Researcher: The site on this TIR domain-containing protein from Lottia gigantea is a mostly helical surface where exposed nonpolar side chains lie among charged ones. A binder has to cover the former while leaving the latter with water or a polar partner.

The target sequence is: MAERQYLYDVFVSYSAADDWVLDDLVPQLEGYEGMKLCIHERDFKAGRLIIDNIVESIENSRRVLIILSNNFVQSEWCQFEMTLAQKHVLNRAIEPLSVVLLEDIDSENMSNSLHALLKTTTYITWYDDIEHIHLFWDRLKNSLI

The starting minibinder, 88 residues long, is: LSEAQRRADQQQARDIHQLGRRIIEEYMEFFSDNPELLALADRYLQILKDILEDGLAAGEPFDDLRQKLYTGFADFILESFELRKRQQ

The two are predicted to dock like this:
């Protein structure tokens, strides 16, 4: 079938305060599964406006993954990036956003738009359960392929 | 909603608007030789200002006002990106 070649398999939208992304997500998806991730701390080009990097990264990625946490929601930048990604994904008529929920979102951080996203999206909740963690990674991989 | 919370919400909406304005102004500086982009930026500066002022005057719930500001700003970014692609 028509295979649009993407520079990245997944653009990852996340808060830099969430060490889990670089410590757990990247090694698992790039190292073990062989996926090509777009990670702003590593992959954004210098000499460009930050927002142009975001738009081009979404354009050049087959999928978009949102990593939700209280850190993410408390950052107005992250919330704007999520809004931008949602609009751009809809405009491209591509696969829906994938969402990982790292933790319960405190009630004071739960906006109406976030609540609506979680109600309408199949998201995958992170567990720190050593015996079943492989099921989490299998589910995440399957949502991204 | 307490009076203190209402004032904090209003200040947060102004802060979001100021962030959007500052970023659009960075675009205008970066692309200062691009008259079509400058015209687009001027329109969206007015759109964001209207969203803020109308929302504050109407007492719009903060979640709704915030989302309108984010959406207006995202619209500028995506339109500016498409404009520059057509110019290539």
């Amino acid at each position: 079938m028509a295979e649009r070649q993407y520079l990245y398999d997944v653009f990852v939208s996340y808060s830099a305060a969430d060490d889990w992304v670089l410590d757990d997500l990247v090694p698992q998806l790039e190292g073990y599964e062989g996926m090509k991730l777009c990670i702003h701390e590593r992959d954004f080009k210098a000499g460009r406006l930050i927002i142009d990097n975001i738009v081009e990264s979404i354009e050049n990625s087959r999928r978009v993954l949102i990593i939700l946490s209280n850190n993410f929601v408390q950052s107005e930048w992250c919330q704007f990036e999520m809004t931008l990604a949602q609009k751009h994904v809809l405009n491209r008529a591509i696969e829906p956003l994938s969402v990982v929920l790292l933790e319960d979102i405190d009630s004071e951080n739960m906006s109406n738009s976030l609540h609506a996203l979680l109600k309408t999206t199949t998201y995958i909740t992170w567990y720190d359960d050593i015996e079943h963690i492989h099921l989490f990674w299998d589910r995440l991989k399957n949502s991204l392929i | 909603l307490s009076e203190a919370q209402r004032r904090a919400d209003q200040q947060q909406a102004r802060d979001i608007h100021q962030l959007g304005r500052r970023i659009i102004e960075e675009y205008m500086e970066f692309f200062s030789d691009n008259p079509e982009l400058l015209a687009l930026a001027d329109r969206y500066l007015q759109i964001l200002k209207d969203i803020l002022e109308d929302g504050l005057a109407a007492g719009e719930p903060f979640d709704d006002l915030r989302q309108k500001l984010y959406t207006g700003f995202a619209d500028f970014i995506l339109e500016s990106f498409e404009l520059r692609k057509r110019q290539q």

How do they meet?

Modeller: Binder helices 1 and 3 lie across the target's Leu49, Ile51, Trp77, Phe80 and Leu84, with its Asp52, Glu59, Glu76 and Lys87 around them. Every structure here is predicted, and each binding outcome is computed from the modelled interface rather than measured.

Researcher: What does Y70K, on binder helix 3, do?

Modeller: It is predicted to weaken binding. Tyr70 rests against the target's Gln79, Phe80 and Thr83, and with lysine the binder cannot be placed reliably. A slim, charged chain is probably a poor substitute for the broad ring.

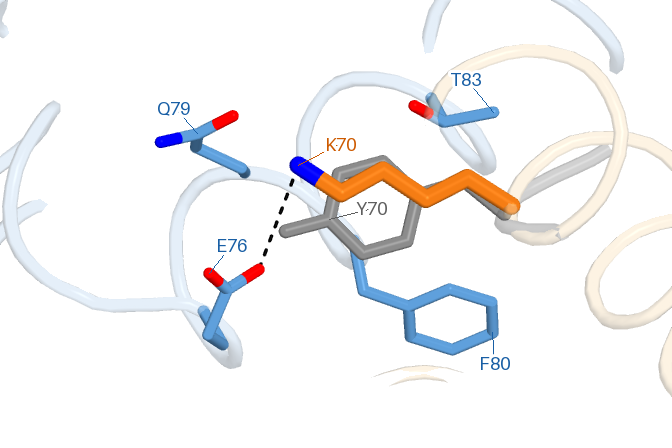
Y70K near target Glu76, Gln79, Phe80 and Thr83, with the old side chain gray, the new one orange and target residues blue. These views use one predicted model apiece and draw its polar contacts as dashes; only those that persist from model to model count as bonds in the text.

Researcher: And A74L, a turn further along?

Modeller: That design comes out behind the start in the prediction. Ala74 sits against the target's Leu84 and Lys87. The leucine design has no dependable binding geometry, so I can only infer that space here is tight.

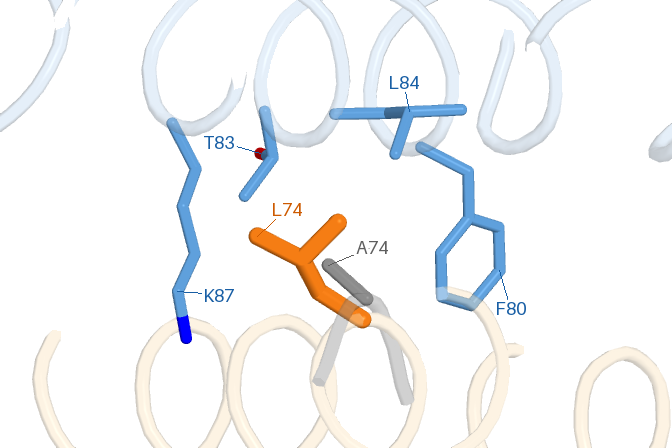
A74L with target Phe80, Thr83, Leu84 and Lys87.

Researcher: What about R84N, near the end of helix 3?

Modeller: It is predicted to bind worse. Arg84 forms a salt bridge with the target's Asp52, and asparagine may be too short to reach that partner, though the new complex is too uncertain to show it.

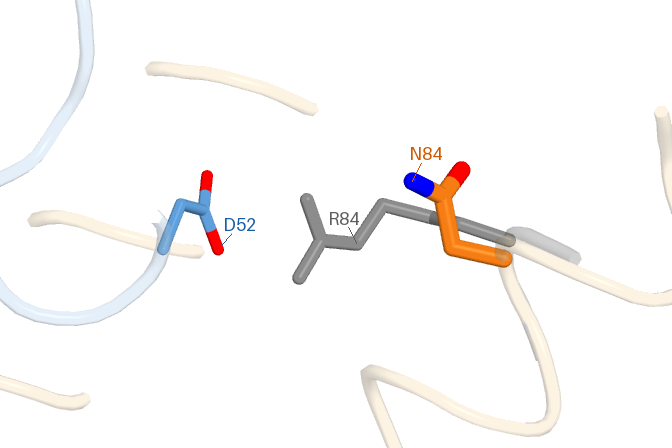
R84N with target Asp52.

Researcher: How does D63S fare, toward the other end of that helix?

Modeller: This edit is predicted to diminish binding, so the start remains the best design so far. Asp63 touches the target's Ser111 and hydrogen-bonds to the backbone of its Asn112. Serine leaves the binder's position unresolved, perhaps because it cannot supply the same anchor.

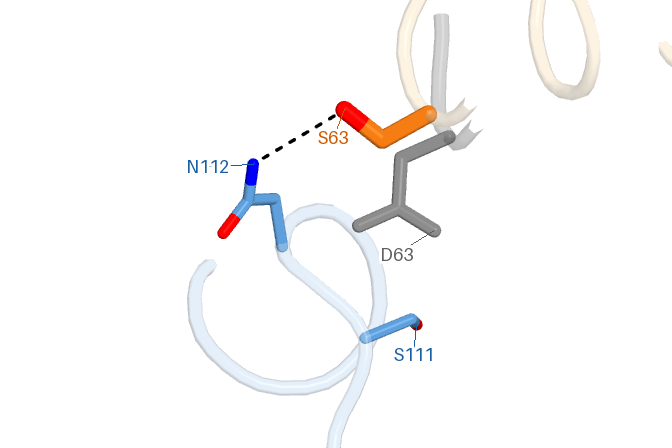
D63S with target Ser111 and Asn112.

Researcher: What happens with F73M, in the middle of helix 3?

Modeller: It is predicted to strengthen binding greatly and is carried forward. Both side chains contact the target's Phe80, but flexible methionine may let the helices settle more comfortably than a rigid ring does. Binder Glu26 now meets target Leu49 and binder Gln67 hydrogen-bonds to target Thr83, while binder Phe81 loses touch with target Glu59.

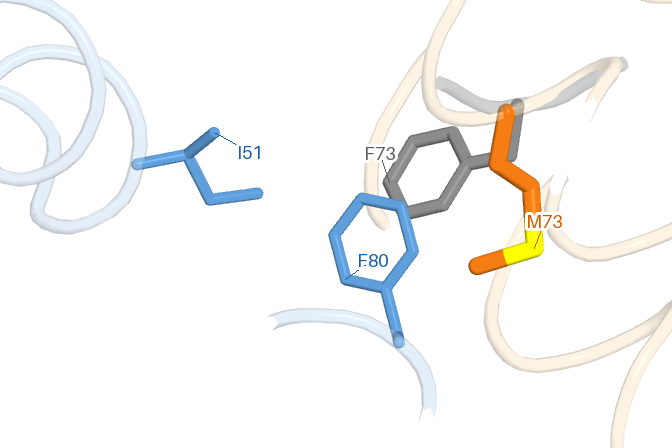
F73M with target Ile51 and Phe80.

Researcher: Suppose Y27R on helix 1 comes together with A74F.

Modeller: The pair comes out far behind the best design so far in the prediction, with no trustworthy arrangement of the complex. Tyr27 lies against the target's Leu49 and Asp52 and hydrogen-bonds to the latter, while Ala74 meets its Leu84. Losing the ring at 27, crowding position 74, or both could be responsible.

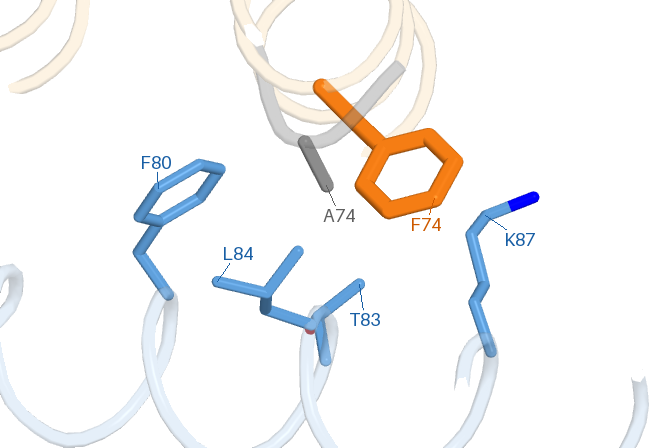
A74F with target Phe80, Thr83, Leu84 and Lys87.

Researcher: And F31H, on helix 1?

Modeller: Predicted binding is about the same, and the edit is not kept. Phe31 contacts the target's Leu49, whereas histidine only grazes its Asp52. Elsewhere, helix 1 gains contacts with target Trp77 and Ile51 and loses some with Leu49 and Asp52, which may balance out.

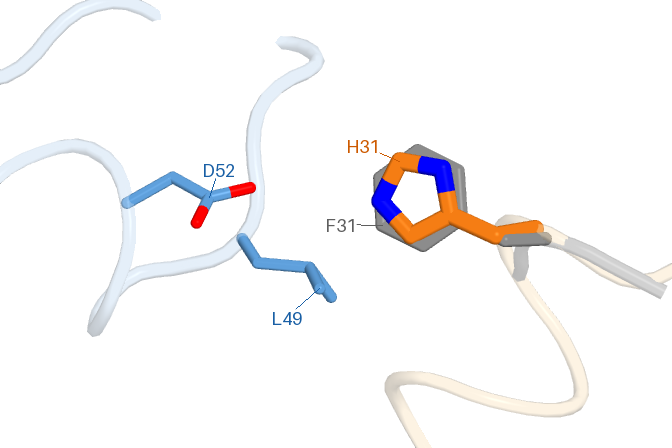
F31H with target Leu49 and Asp52.

Researcher: What of M73Q with F81V, both on helix 3?

Modeller: Together they are predicted to weaken binding. Glutamine keeps methionine's contact with the target's Phe80 but brings a polar amide to a nonpolar spot. Phe81 reaches the target's Val55 and Glu56, valine only Val55, and binder Gln67 loses its hydrogen bond to target Thr83. Either edit could account for the outcome.

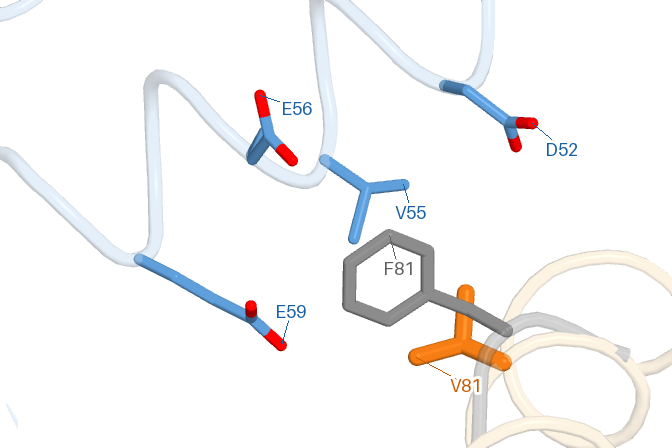
F81V with target Asp52, Val55, Glu56 and Glu59.

Researcher: I77V removes a single carbon on the same helix. What follows?

Modeller: The design is predicted to bind better and becomes the best design so far. Valine keeps isoleucine's contacts with the target's Ile51 and Leu84. Binder Tyr27, Tyr70 and Ala74 gain contacts with target Ile51, Glu76 and Thr83 respectively, although binder Phe81 leaves target Glu56. The smaller side chain may let its neighbours sit closer.

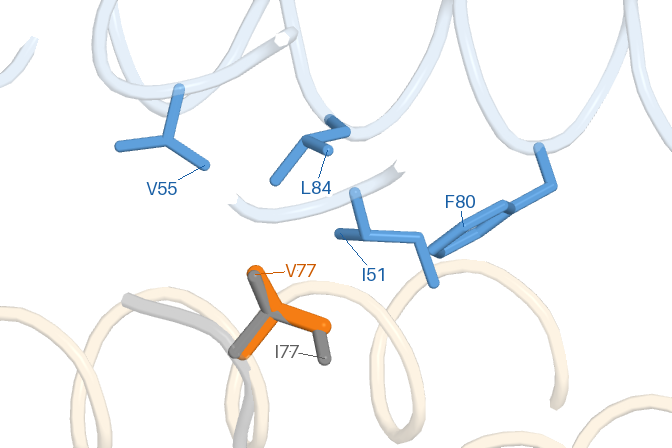
I77V with target Ile51, Val55, Phe80 and Leu84.

Researcher: With Met73 and Val77 in place, what does R84K do?

Modeller: It leaves predicted binding essentially unchanged, so Arg84 stays. Lysine makes the same salt bridge to the target's Asp52, as suits another long, positive side chain.

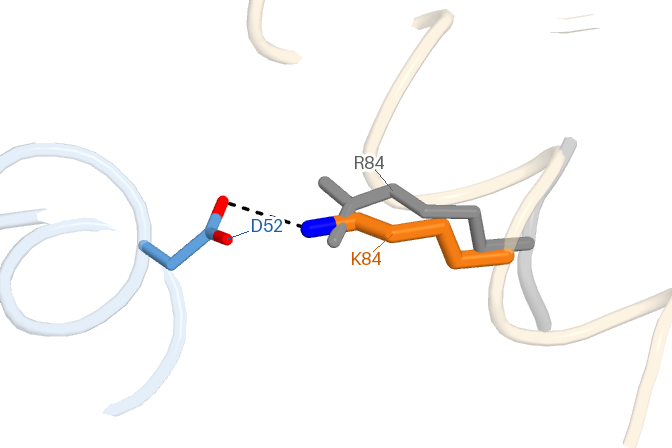
R84K with target Asp52.

Researcher: How about Y70G?

Modeller: That is predicted to diminish binding sharply. Tyr70 by now spans the target's Glu76, Gln79, Phe80 and Thr83, while glycine hardly reaches the last two. Binder Gln67 also loses its hydrogen bond to target Thr83. Removing the ring probably leaves a gap, and glycine tends to destabilize helices.

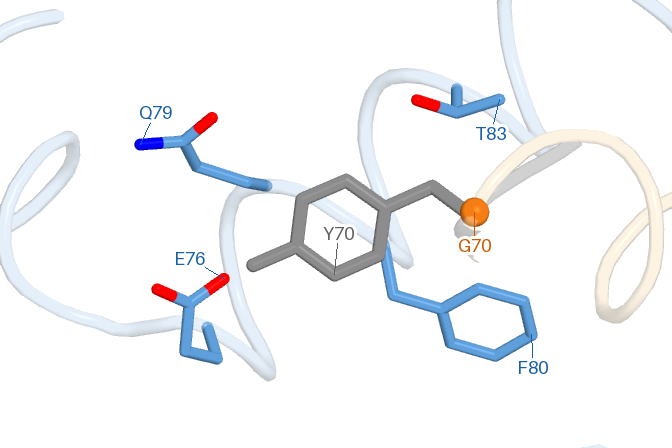
Y70G with target Glu76, Gln79, Phe80 and Thr83.

Researcher: And L19Y on helix 1, combined with Y70T?

Modeller: This design is predicted to bind far worse. Leu19 lies against the target's Glu76 and Trp77, but tyrosine there only brushes Trp77. Thr70 retains the target's Phe80 and Thr83 while giving up Glu76 and Gln79. The result fits a need for the ring at 70, though both edits lose contacts and their effects cannot be separated.

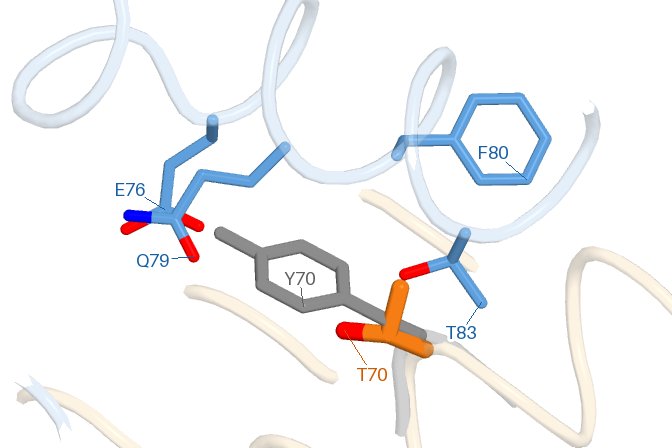
Y70T with target Glu76, Gln79, Phe80 and Thr83.

Researcher: M73L exchanges one nonpolar side chain for another. How does it compare?

Modeller: It comes out behind in the prediction. Leucine still meets the target's Phe80, but binder Ile23, Tyr70 and Ala74 lose contact with target Phe80, Glu76 and Thr83 respectively. Branched leucine, like phenylalanine, may adapt to this space less well than methionine.

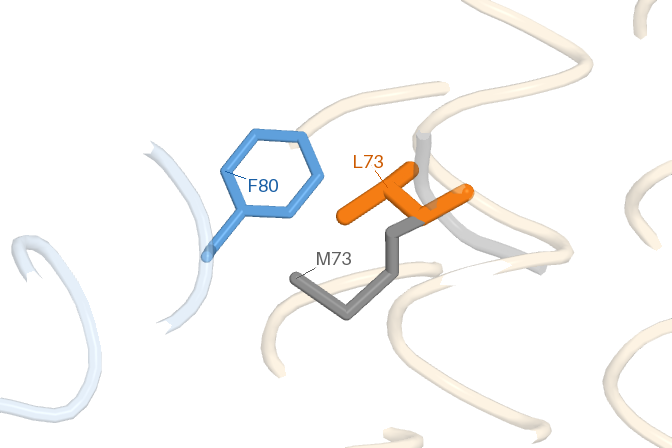
M73L with target Phe80.

Researcher: What does E26L do on helix 1?

Modeller: The edit is predicted to weaken binding. Glu26 leans on the target's Leu49, whereas leucine finds no lasting contact. Binder Lys85 also ends up near target Arg92, a like charge, though the contacts do not explain that distant shift.

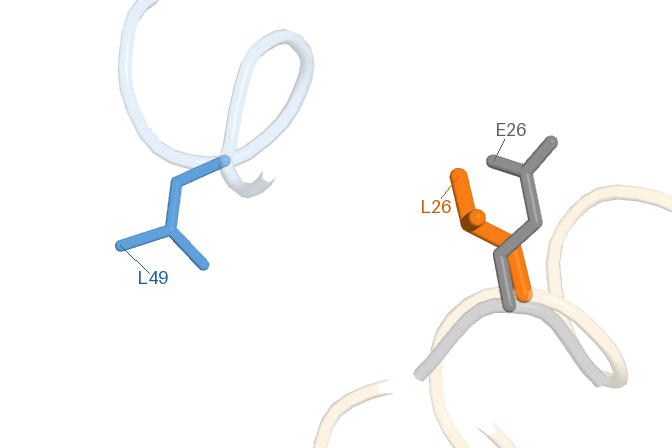
E26L with target Leu49.

Researcher: And F31Y, on the same helix?

Modeller: It is predicted to boost binding, and it joins the best design so far. Phe31 at this stage only skims the target's Leu49 and Asp52, while tyrosine hydrogen-bonds to Asp52. Its hydroxyl plausibly provides a donor that phenylalanine lacks, at a distance the shorter histidine cannot match.

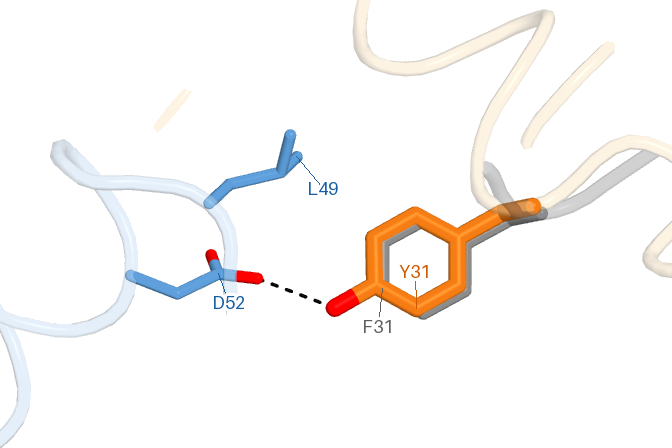
F31Y with target Leu49 and Asp52.

Researcher: What about L19R, which adds a positive charge to helix 1?

Modeller: The design is predicted to bind worse. Leu19 touches both Glu76 and Trp77 of the target, and arginine keeps only Glu76, without forming a salt bridge. Binder Ile23 also comes away from target Trp77 and Phe80. Nonpolar cover for these rings seems to matter more than a charge beside the acid.

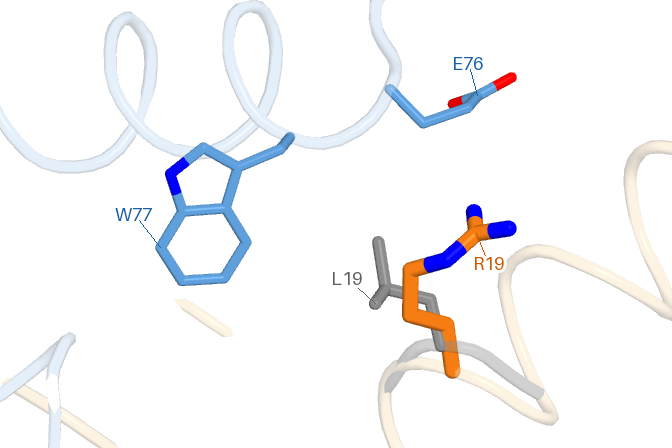
L19R with target Glu76 and Trp77.

Researcher: How do F81H and R84Q fare together on helix 3?

Modeller: They come out ahead in the prediction, and both are kept. His81 preserves phenylalanine's contacts with the target's Val55 and Glu59 and adds a hydrogen bond to Glu59. Gln84 replaces the salt bridge to target Asp52 with a hydrogen bond. Binder Tyr31 gains target Leu49 and binder Val77 gains target Phe80, while binder Tyr27 lets go of target Ile51 and Asp52. Hydrogen-bond donors appear to suit this acidic edge, but neither edit can be credited alone.

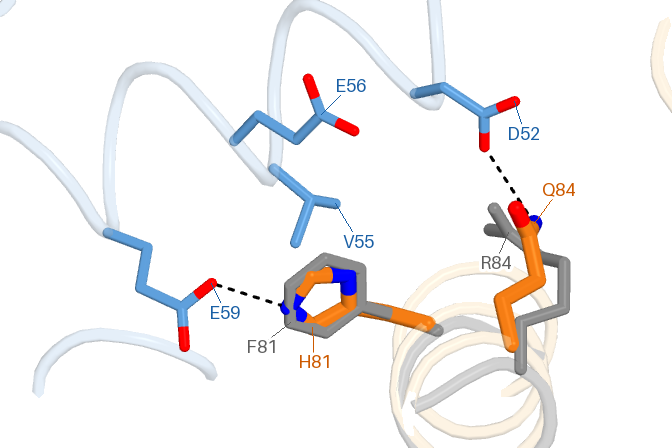
F81H and R84Q with target Asp52, Val55, Glu56 and Glu59.

Researcher: Which design is best overall?

Modeller: The one carrying F31Y, F73M, I77V, F81H and R84Q. It is predicted to bind far better than the start, and its interface is modelled with confidence.

Its sequence is: LSEAQRRADQQQARDIHQLGRRIIEEYMEFYSDNPELLALADRYLQILKDILEDGLAAGEPFDDLRQKLYTGMADFVLESHELQKRQQ

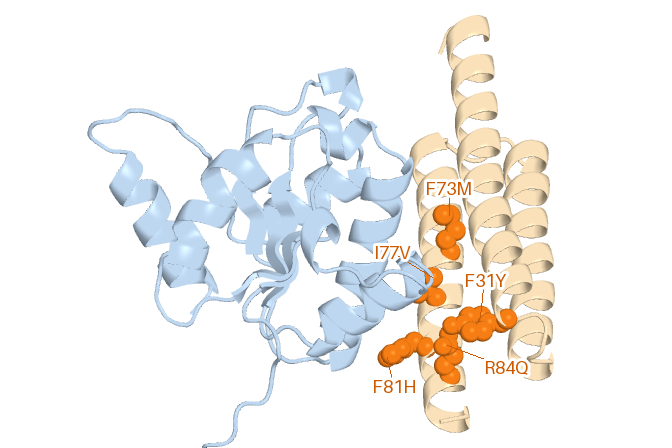
The whole final complex, with the target pale blue, the binder pale orange and side chains that differ from the start as orange spheres.

Researcher: So what does this target want from a binder?

Modeller: The predictions favor a closely fitted nonpolar centre on helix 3, over the target's Phe80, Thr83 and Leu84. That means a broad tyrosine at 70, flexible methionine at 73, small alanine at 74 and compact valine at 77. On helix 1, they favor leucine at 19 against target Trp77 and keeping Glu26, while Ile23, Tyr27 and Phe30 cover the target's Ile51 and Leu49 between them.

Around that centre, they favor polar groups long enough to reach their partners: binder Asp63 for target Asn112, Tyr31 for target Asp52, and His81 together with Gln84 for target Glu59 and Asp52. They argue against removing the ring at 70, enlarging 74, placing leucine or phenylalanine at 73, putting arginine at 19, or shortening 63 to serine or 84 to asparagine.